Antibody substitutions against an Oscillibacter NifU family protein

The target, a NifU family protein or possibly one domain of it: MEKRVKDLIAEINSFTSEGGFSVKFIALTAENVVKLRLEGPEVAAAQATMKSVIEQMAKTYMPEISGLEFV

The starting antibody Fv, with heavy (HC) and light (LC) variable domains: VH: EVQLVESGGGLVQPGGSLRLSCAASGFTISDDVMHWVRQAPGKGLEWVASIFVPLGWTYYADSVKGRFTISADTSKNTAYLQMNSLRAEDTAVYYCARDNNPGGNPLTGAFAYWGQGTLVTVSS VL: DIQMTQSPSSLSASVGDRVTITCRASQSGIILVAWYQQKPGKAPKLLIYSDSNLQSGVPSRFSGSRSGTDFTLTISSLQPEDFATYYCQQHSLSLYTFGQGTKVEIK

This is the structural model for those sequences.
Amino acid sequence: MEKRVKDLIAEINSFTSEGGFSVKFIALTAENVVKLRLEGPEVAAAQATMKSVIEQMAKTYMPEISGLEFV
Amino acid sequence: EVQLVESGGGLVQPGGSLRLSCAASGFTISDDVMHWVRQAPGKGLEWVASIFVPLGWTYYADSVKGRFTISADTSKNTAYLQMNSLRAEDTAVYYCARDNNPGGNPLTGAFAYWGQGTLVTVSS
Amino acid sequence: DIQMTQSPSSLSASVGDRVTITCRASQSGIILVAWYQQKPGKAPKLLIYSDSNLQSGVPSRFSGSRSGTDFTLTISSLQPEDFATYYCQQHSLSLYTFGQGTKVEIK
């Protein structure tokens, strides 16, 4: 589970790095919630778009994840 | 009804340039991923480029990096493919395509809507 | 990066036959596979997305499945309109690769 989550995050970073964003893995909880840190430009609209995109990627590629938490 | 119409294909000499257009209707491209896919005569499909329109991020096949540029103009609801330094192996029908978005998810990576294609011939 | 090896490259079948086409990814990873049908002179048509999801308007005789790095398109009972070339396509978030195609011909 954790290995696949880290693989997913690597794939997300492959996509998001075009805009100067990076996503860091923080933790995977016992309830299968992935804790992430989104780093990048501090523009509110771009941040909101990026969090929405990351949530859609996770839902599409790893539906076994029960949730995401941006810390 | 979603429609995509390519234009701008034609005959061009090696080393030349050509700009393809993909006019979209039935949706606004501003929330979508738009793609270019090509097919050489008698050959299979080859992905060329994609643009994540909300943020203007672009992705290219290795075979076209540095020579082709995908772009979008949301005010015209149109995607473009600027092709420079053209080679004989770029000869193909060029399709534009829109990502599949079941339930409003534009990132499934499957190409649900295609245009009719425009022929680019690169020949001396 | 990921190569998609599609097999067979062609096959002959009769109306009513069960047809199976396979794509193999060169490595495991975070990927999904779509399947397309293409008839001569036409744009491809999406059949299956995300390995096994049937695209709206596509007949239920088409199905997709996955086992490890092997992805399969099945036509449960071939119809006259199903004679075409079929492509698999892997998709990751920033890269897309098609298989070389499988031509399905009438026997």
């Amino acid at each position: 589970m954790e290995k696949r989550v880290k693989d997913l995050i690597a794939e997300i970073n492959s996509f998001t790095s075009e805009g100067g964003f990076s996503v860091k893995f923080i933790a995977l909880t016992a309830e299968n919630v992935v804790k992430l840190r989104l780093e990048g430009p501090e523009v509110a609209a771009a941040q909101a778009t990026m969090k929405s995109v990351i949530e859609q990627m996770a839902k599409t590629y790893m539906p076994e994840i029960s949730g995401l938490e941006f810390v | 009804e979603v429609q995509l119409v390519e234009s701008g294909g034609g005959l061009v000499q090696p080393g030349g340039s050509l700009r393809l257009s993909c006019a979209a209707s039935g949706f606004t491209i501003s929330d979508d991923v738009m793609h270019w896919v090509r097919q050489a005569p008698g050959k299979g499909l080859e992905w060329v480029a994609s643009i994540f329109v909300p943020l203007g991020w672009t992705y290219y096949a290795d075979s076209v990096k540095g020579r082709f540029t995908i772009s979008a103009d949301t005010s015209k609801n149109t995607a473009y493919l600027q092709m420079n330094s053209l080679r004989a192996e770029d000869t193909a029908v060029y399709y534009c395509a829109r990502d599949n978005n079941p339930g409003g998810n534009p990132l499934t990576g499957a190409f649900a809507y295609w245009g009719q294609g425009t022929l680019v011939t690169v020949s001396s | 990066d990921i190569q998609m090896t599609q097999s067979p490259s062609s096959l002959s079948a009769s109306v009513g036959d069960r047809v199976t086409i396979t794509c193999r990814a060169s490595q495991s990873g975070i990927i999904l596979v779509a399947w397309y049908q293409q008839k001569p002179g036409k744009a491809p048509k999406l059949l299956i997305y995300s390995d096994s999801n049937l695209q709206s308007g596509v007949p239920s005789r088409f199905s997709g499945s996955r086992s490890g790095t092997d992805f399969t398109l099945t036509i449960s009972s071939l119809q006259p309109e199903d004679f075409a070339t079929y492509y698999c396509q892997q998709h990751s978030l920033s890269l897309y690769t098609f298989g070389q195609g499988t031509k399905v011909e009438i026997k």

The site is mostly helical, combining a stretch from D7 to G19, the loop residue F21 and a stretch from T49 to Y61. Numbering is sequential along each chain, and residues without HC or LC belong to the target. All structures and binding effects here are computed estimates that experiments would have to confirm. Each step modifies the parent sequence, the best design so far.

1. What does HC L55Y do in CDR-H2, where leucine rests against T49? Predicted binding hardly moves. Tyrosine keeps T49 and reaches M50, but the extra reach apparently adds little, and leucine stays.

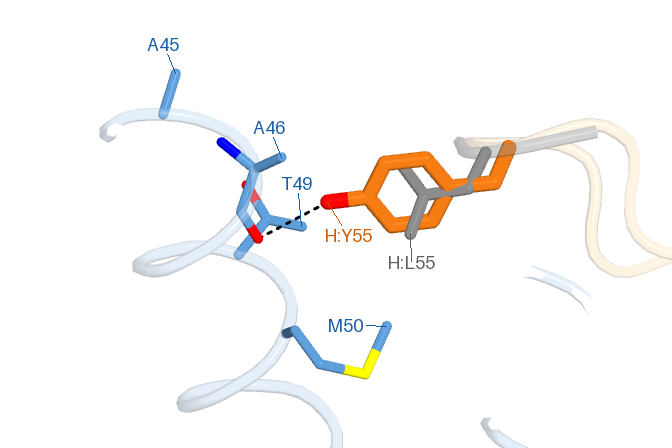
HC L55Y beside A45, A46, T49 and M50, with the old side chain gray, the new one orange and target residues blue. Here and below, any dashes link polar atoms that lie close in one sampled model; the discussion ignores those that don't recur across predictions.

2. How does HC W57F fare, given that tryptophan covers F15, T16, E18, G19, F21 and M50? It brings a predicted gain and enters the parent sequence. Phenylalanine keeps all but F21, while LC H91 now meets Y61. The smaller ring may fit this largely nonpolar patch more comfortably.

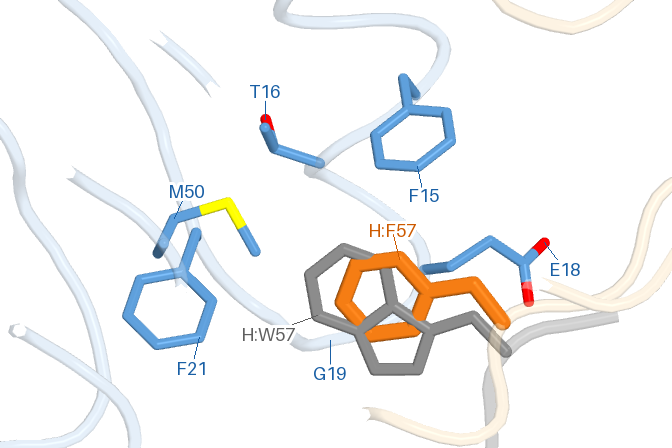
HC W57F with F15, T16, E18, G19, F21 and M50.

3. What happens with LC L93H, replacing a CDR-L3 leucine that lies against E11, I12, M57 and Y61? The prediction is about level, so leucine remains. Histidine hydrogen-bonds to E11 and touches S14 but leaves the hydrophobic residues, and LC H91 loses Y61. Polar gains plausibly offset lost packing.

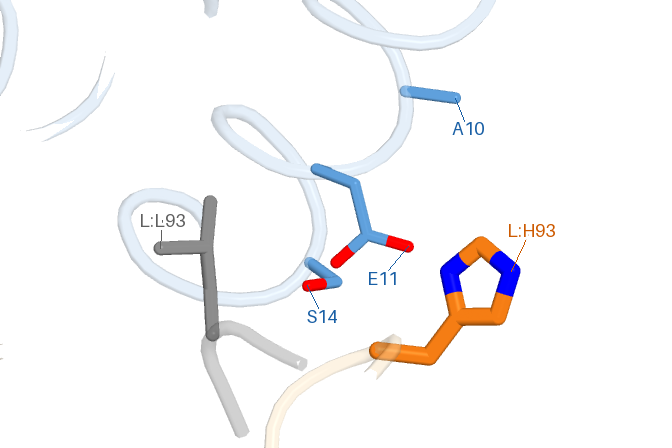
LC L93H near A10, E11 and S14, with the old binder laid onto the new pose.

4. What comes of pairing HC N100R with LC S94H, when the asparagine has no stable target contact and the serine hydrogen-bonds to S14? The pair ties by the score and is dropped. Arginine finds no lasting partner, histidine leans on S14 and F15, and HC N105 loses its hydrogen bond to T60. The separate effects are unknown.

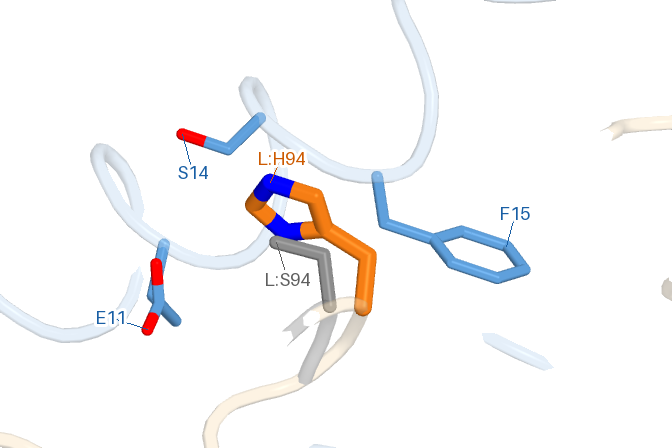
LC S94H with E11, S14 and F15.

5. How do HC F57I and HC T108L work together, with the phenylalanine spanning F15, T16, E18, G19 and M50 and the threonine grazing T60 and Y61? They are predicted to impair binding, and neither is kept. Leucine gains packing on Q56, M57, T60 and Y61, but isoleucine holds only E18 and G19. Hydrogen bonds from HC N105 to T60 and LC H91 to Y61 also disappear. Losing the ring may be costly, though neither substitution is tested alone.

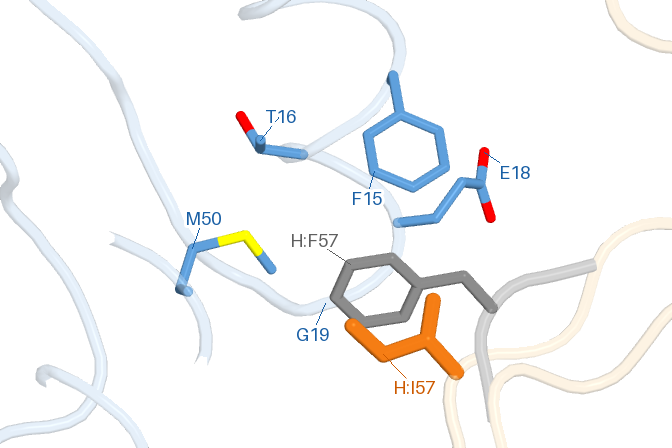
HC F57I with F15, T16, E18, G19 and M50.

6. Does HC A110D matter, at a CDR-H3 alanine with no steady hold on the target? No real change is predicted, and alanine stays. Although HC N105 picks up Q56, aspartate finds no stable partner, so its charge probably has little to act on.

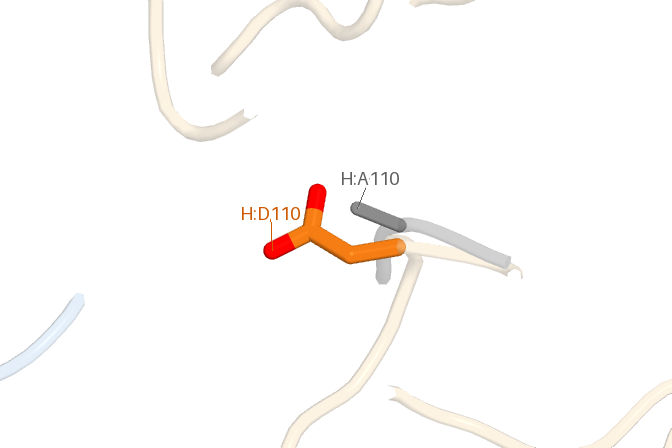
HC A110D, with no target residue close enough to draw.

7. What is the effect of LC L32Y in CDR-L1, where leucine sits against T60 and Y61? This step comes out behind in the prediction and is discarded. Tyrosine retains only Y61, and its long, rigid side chain may be awkward here.

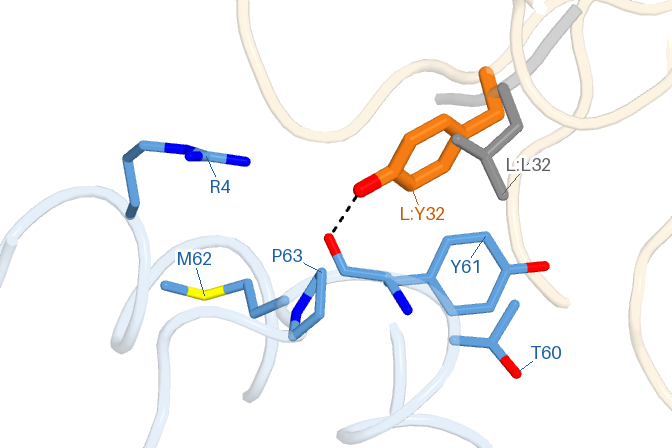
LC L32Y with R4, T60, Y61, M62 and P63.

8. And LC I31Y next door, where isoleucine only brushes Y61? It is expected to help and joins the parent sequence. Tyrosine makes similarly faint contact with Y61, so the contacts do not explain the result.

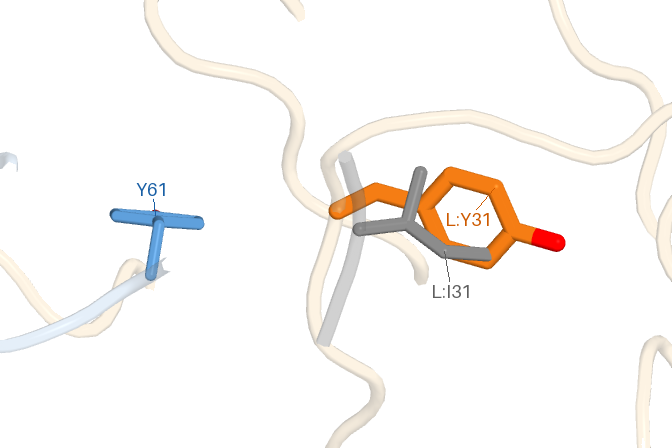
LC I31Y near Y61.

9. What follows from LC S92R with LC L93P, when the serine now scarcely reaches E11 and the leucine touches E11, I12, M57 and Y61? The pair is superior by the score, and both are carried forward. Arginine settles against E11, while proline exchanges I12 for F15 and keeps the rest. Positive charge should suit the glutamate and proline may stiffen the loop, but the credit cannot be divided.

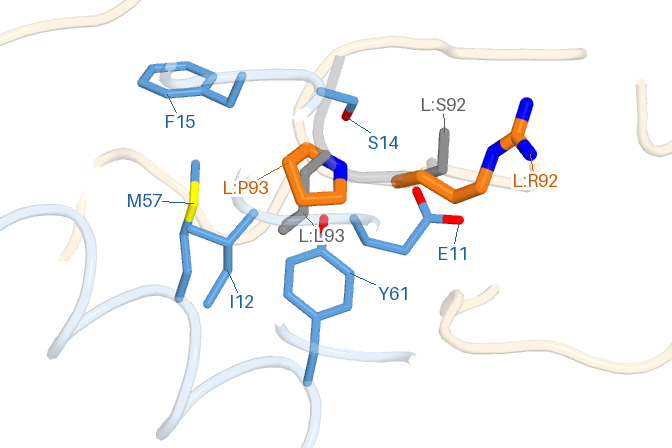
LC L93P and LC S92R with E11, I12, S14, F15, M57 and Y61.

10. How does LC S94G affect a position whose serine hydrogen-bonds to S14? The result is a predicted loss, so serine stays. Glycine just skims F15, and contacts vanish between HC F57 and F15, LC H91 and Y61, and LC P93 and E11. Since histidine is tolerated in step 4 without that hydrogen bond, the likelier cause is a missing side chain and a looser loop.

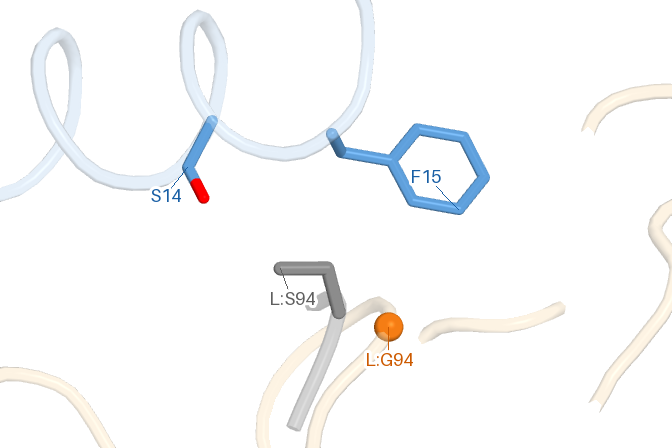
LC S94G with S14 and F15.

11. What about LC L32I, again replacing the leucine against T60 and Y61? Modelled binding is much the same, and the parent sequence stands. Isoleucine keeps only Y61, and HC L107 loses M57. Tyrosine also gives up T60 in step 7, so its penalty more likely reflects bulk or shape.

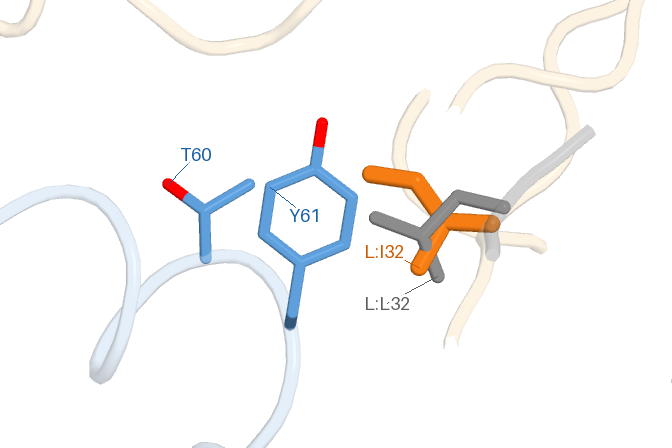
LC L32I with T60 and Y61.

12. Where do HC P54H and LC R92L lead, with the proline at the fringe of T49 and the arginine against E11? Together they are expected to hurt and are set aside. Histidine packs against T49, and leucine keeps E11 while its backbone hydrogen-bonds to Y61. However, HC F52 loses T49, HC L55 loses A46 and HC F57 loses F21. A reshaped CDR-H2, the removed charge or both could be responsible.

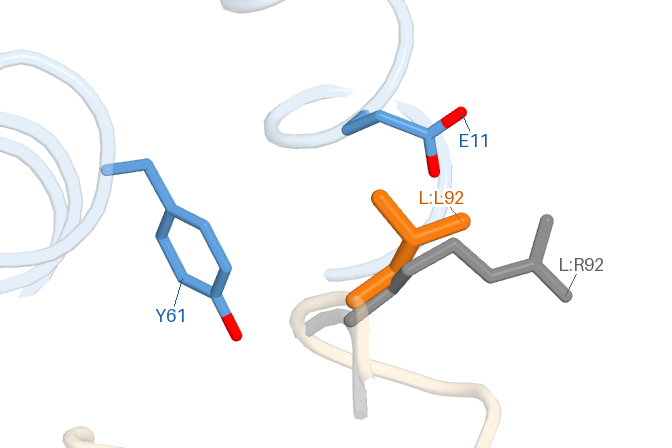
LC R92L with E11 and Y61.

13. How does LC R92W alone compare with the arginine against E11? It is inferior by the score, and arginine remains. Tryptophan spreads over L8, E11, I12, M57 and Y61, with hydrogen bonds to S14 and the E11 backbone. Meanwhile LC L32 loses T60, LC H91 loses Y61 and LC P93 loses E11. The large ring seems to displace its neighbors, besides removing a complementary charge.

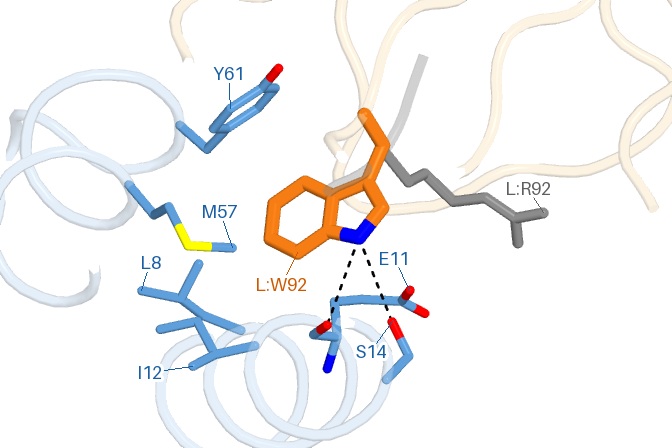
LC R92W with L8, E11, I12, S14, M57 and Y61.

14. What changes with LC S94T, at the serine bonded to S14? The prediction shows no clear difference, and serine is retained. Threonine preserves the hydrogen bond and adds packing on S14 and F15, while contacts elsewhere shift both ways. Its extra methyl group appears to be tolerated without benefit.

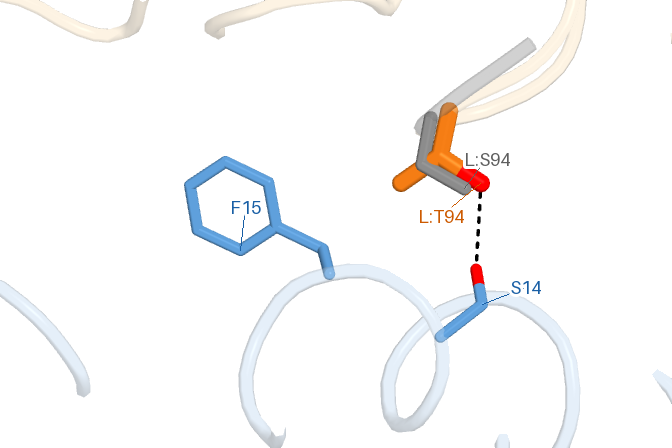
LC S94T with S14 and F15.

15. What does HC Y59A do, where tyrosine lies against F15 and E18 and hydrogen-bonds to the F15 backbone? It is predicted to impair binding, so tyrosine stays. Alanine makes no lasting contact, and LC P93 also loses F15. The ring and its hydrogen bond probably help anchor this edge of the site.

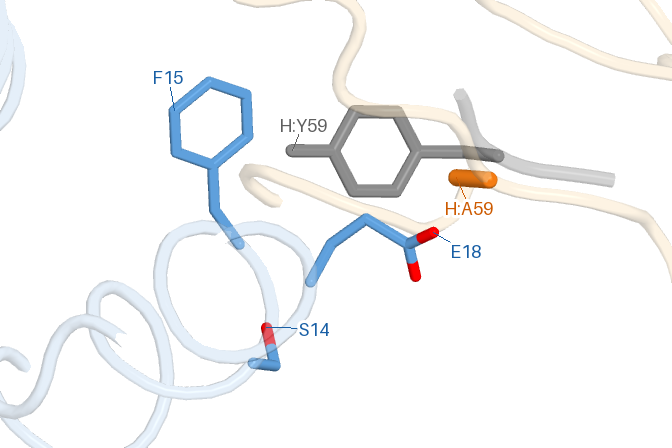
HC Y59A with S14, F15 and E18.

The best design carries HC W57F with LC I31Y, LC S92R and LC L93P. It comes out far ahead of the start in the prediction, with a confidently modelled interface.

Its sequence: VH: EVQLVESGGGLVQPGGSLRLSCAASGFTISDDVMHWVRQAPGKGLEWVASIFVPLGFTYYADSVKGRFTISADTSKNTAYLQMNSLRAEDTAVYYCARDNNPGGNPLTGAFAYWGQGTLVTVSS VL: DIQMTQSPSSLSASVGDRVTITCRASQSGIYLVAWYQQKPGKAPKLLIYSDSNLQSGVPSRFSGSRSGTDFTLTISSLQPEDFATYYCQQHRPSLYTFGQGTKVEIK

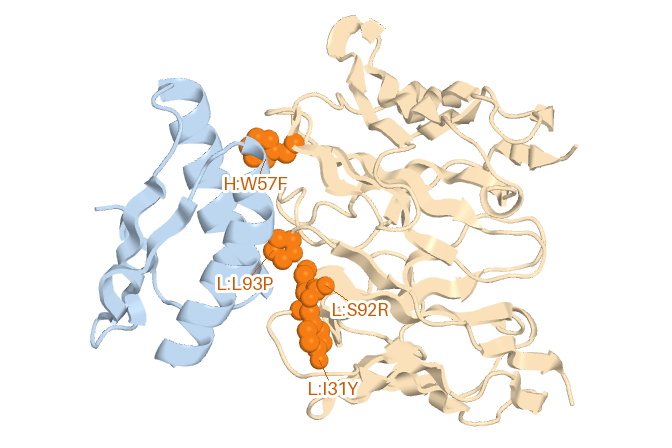
The final complex, with the target pale blue, the binder pale orange and side chains that differ from the start as orange spheres.

What does this target want from a binder? The predictions favor aromatic side chains around F15 and E18, with phenylalanine at HC 57 and tyrosine at HC 59. HC F52 and HC L107 add nonpolar cover over F15 and V53, while HC N105 hydrogen-bonds to T60. Near Y61, they favor an aliphatic residue at LC 32 and, for unclear reasons, tyrosine at LC 31. In CDR-L3, they favor arginine at LC 92 beside E11 together with proline at LC 93, and serine or threonine at LC 94 facing S14.

They disfavor tyrosine at LC 32, tryptophan at LC 92, glycine at LC 94 and alanine at HC 59. Added contacts alone are a poor guide, especially when they come at the expense of neighboring residues.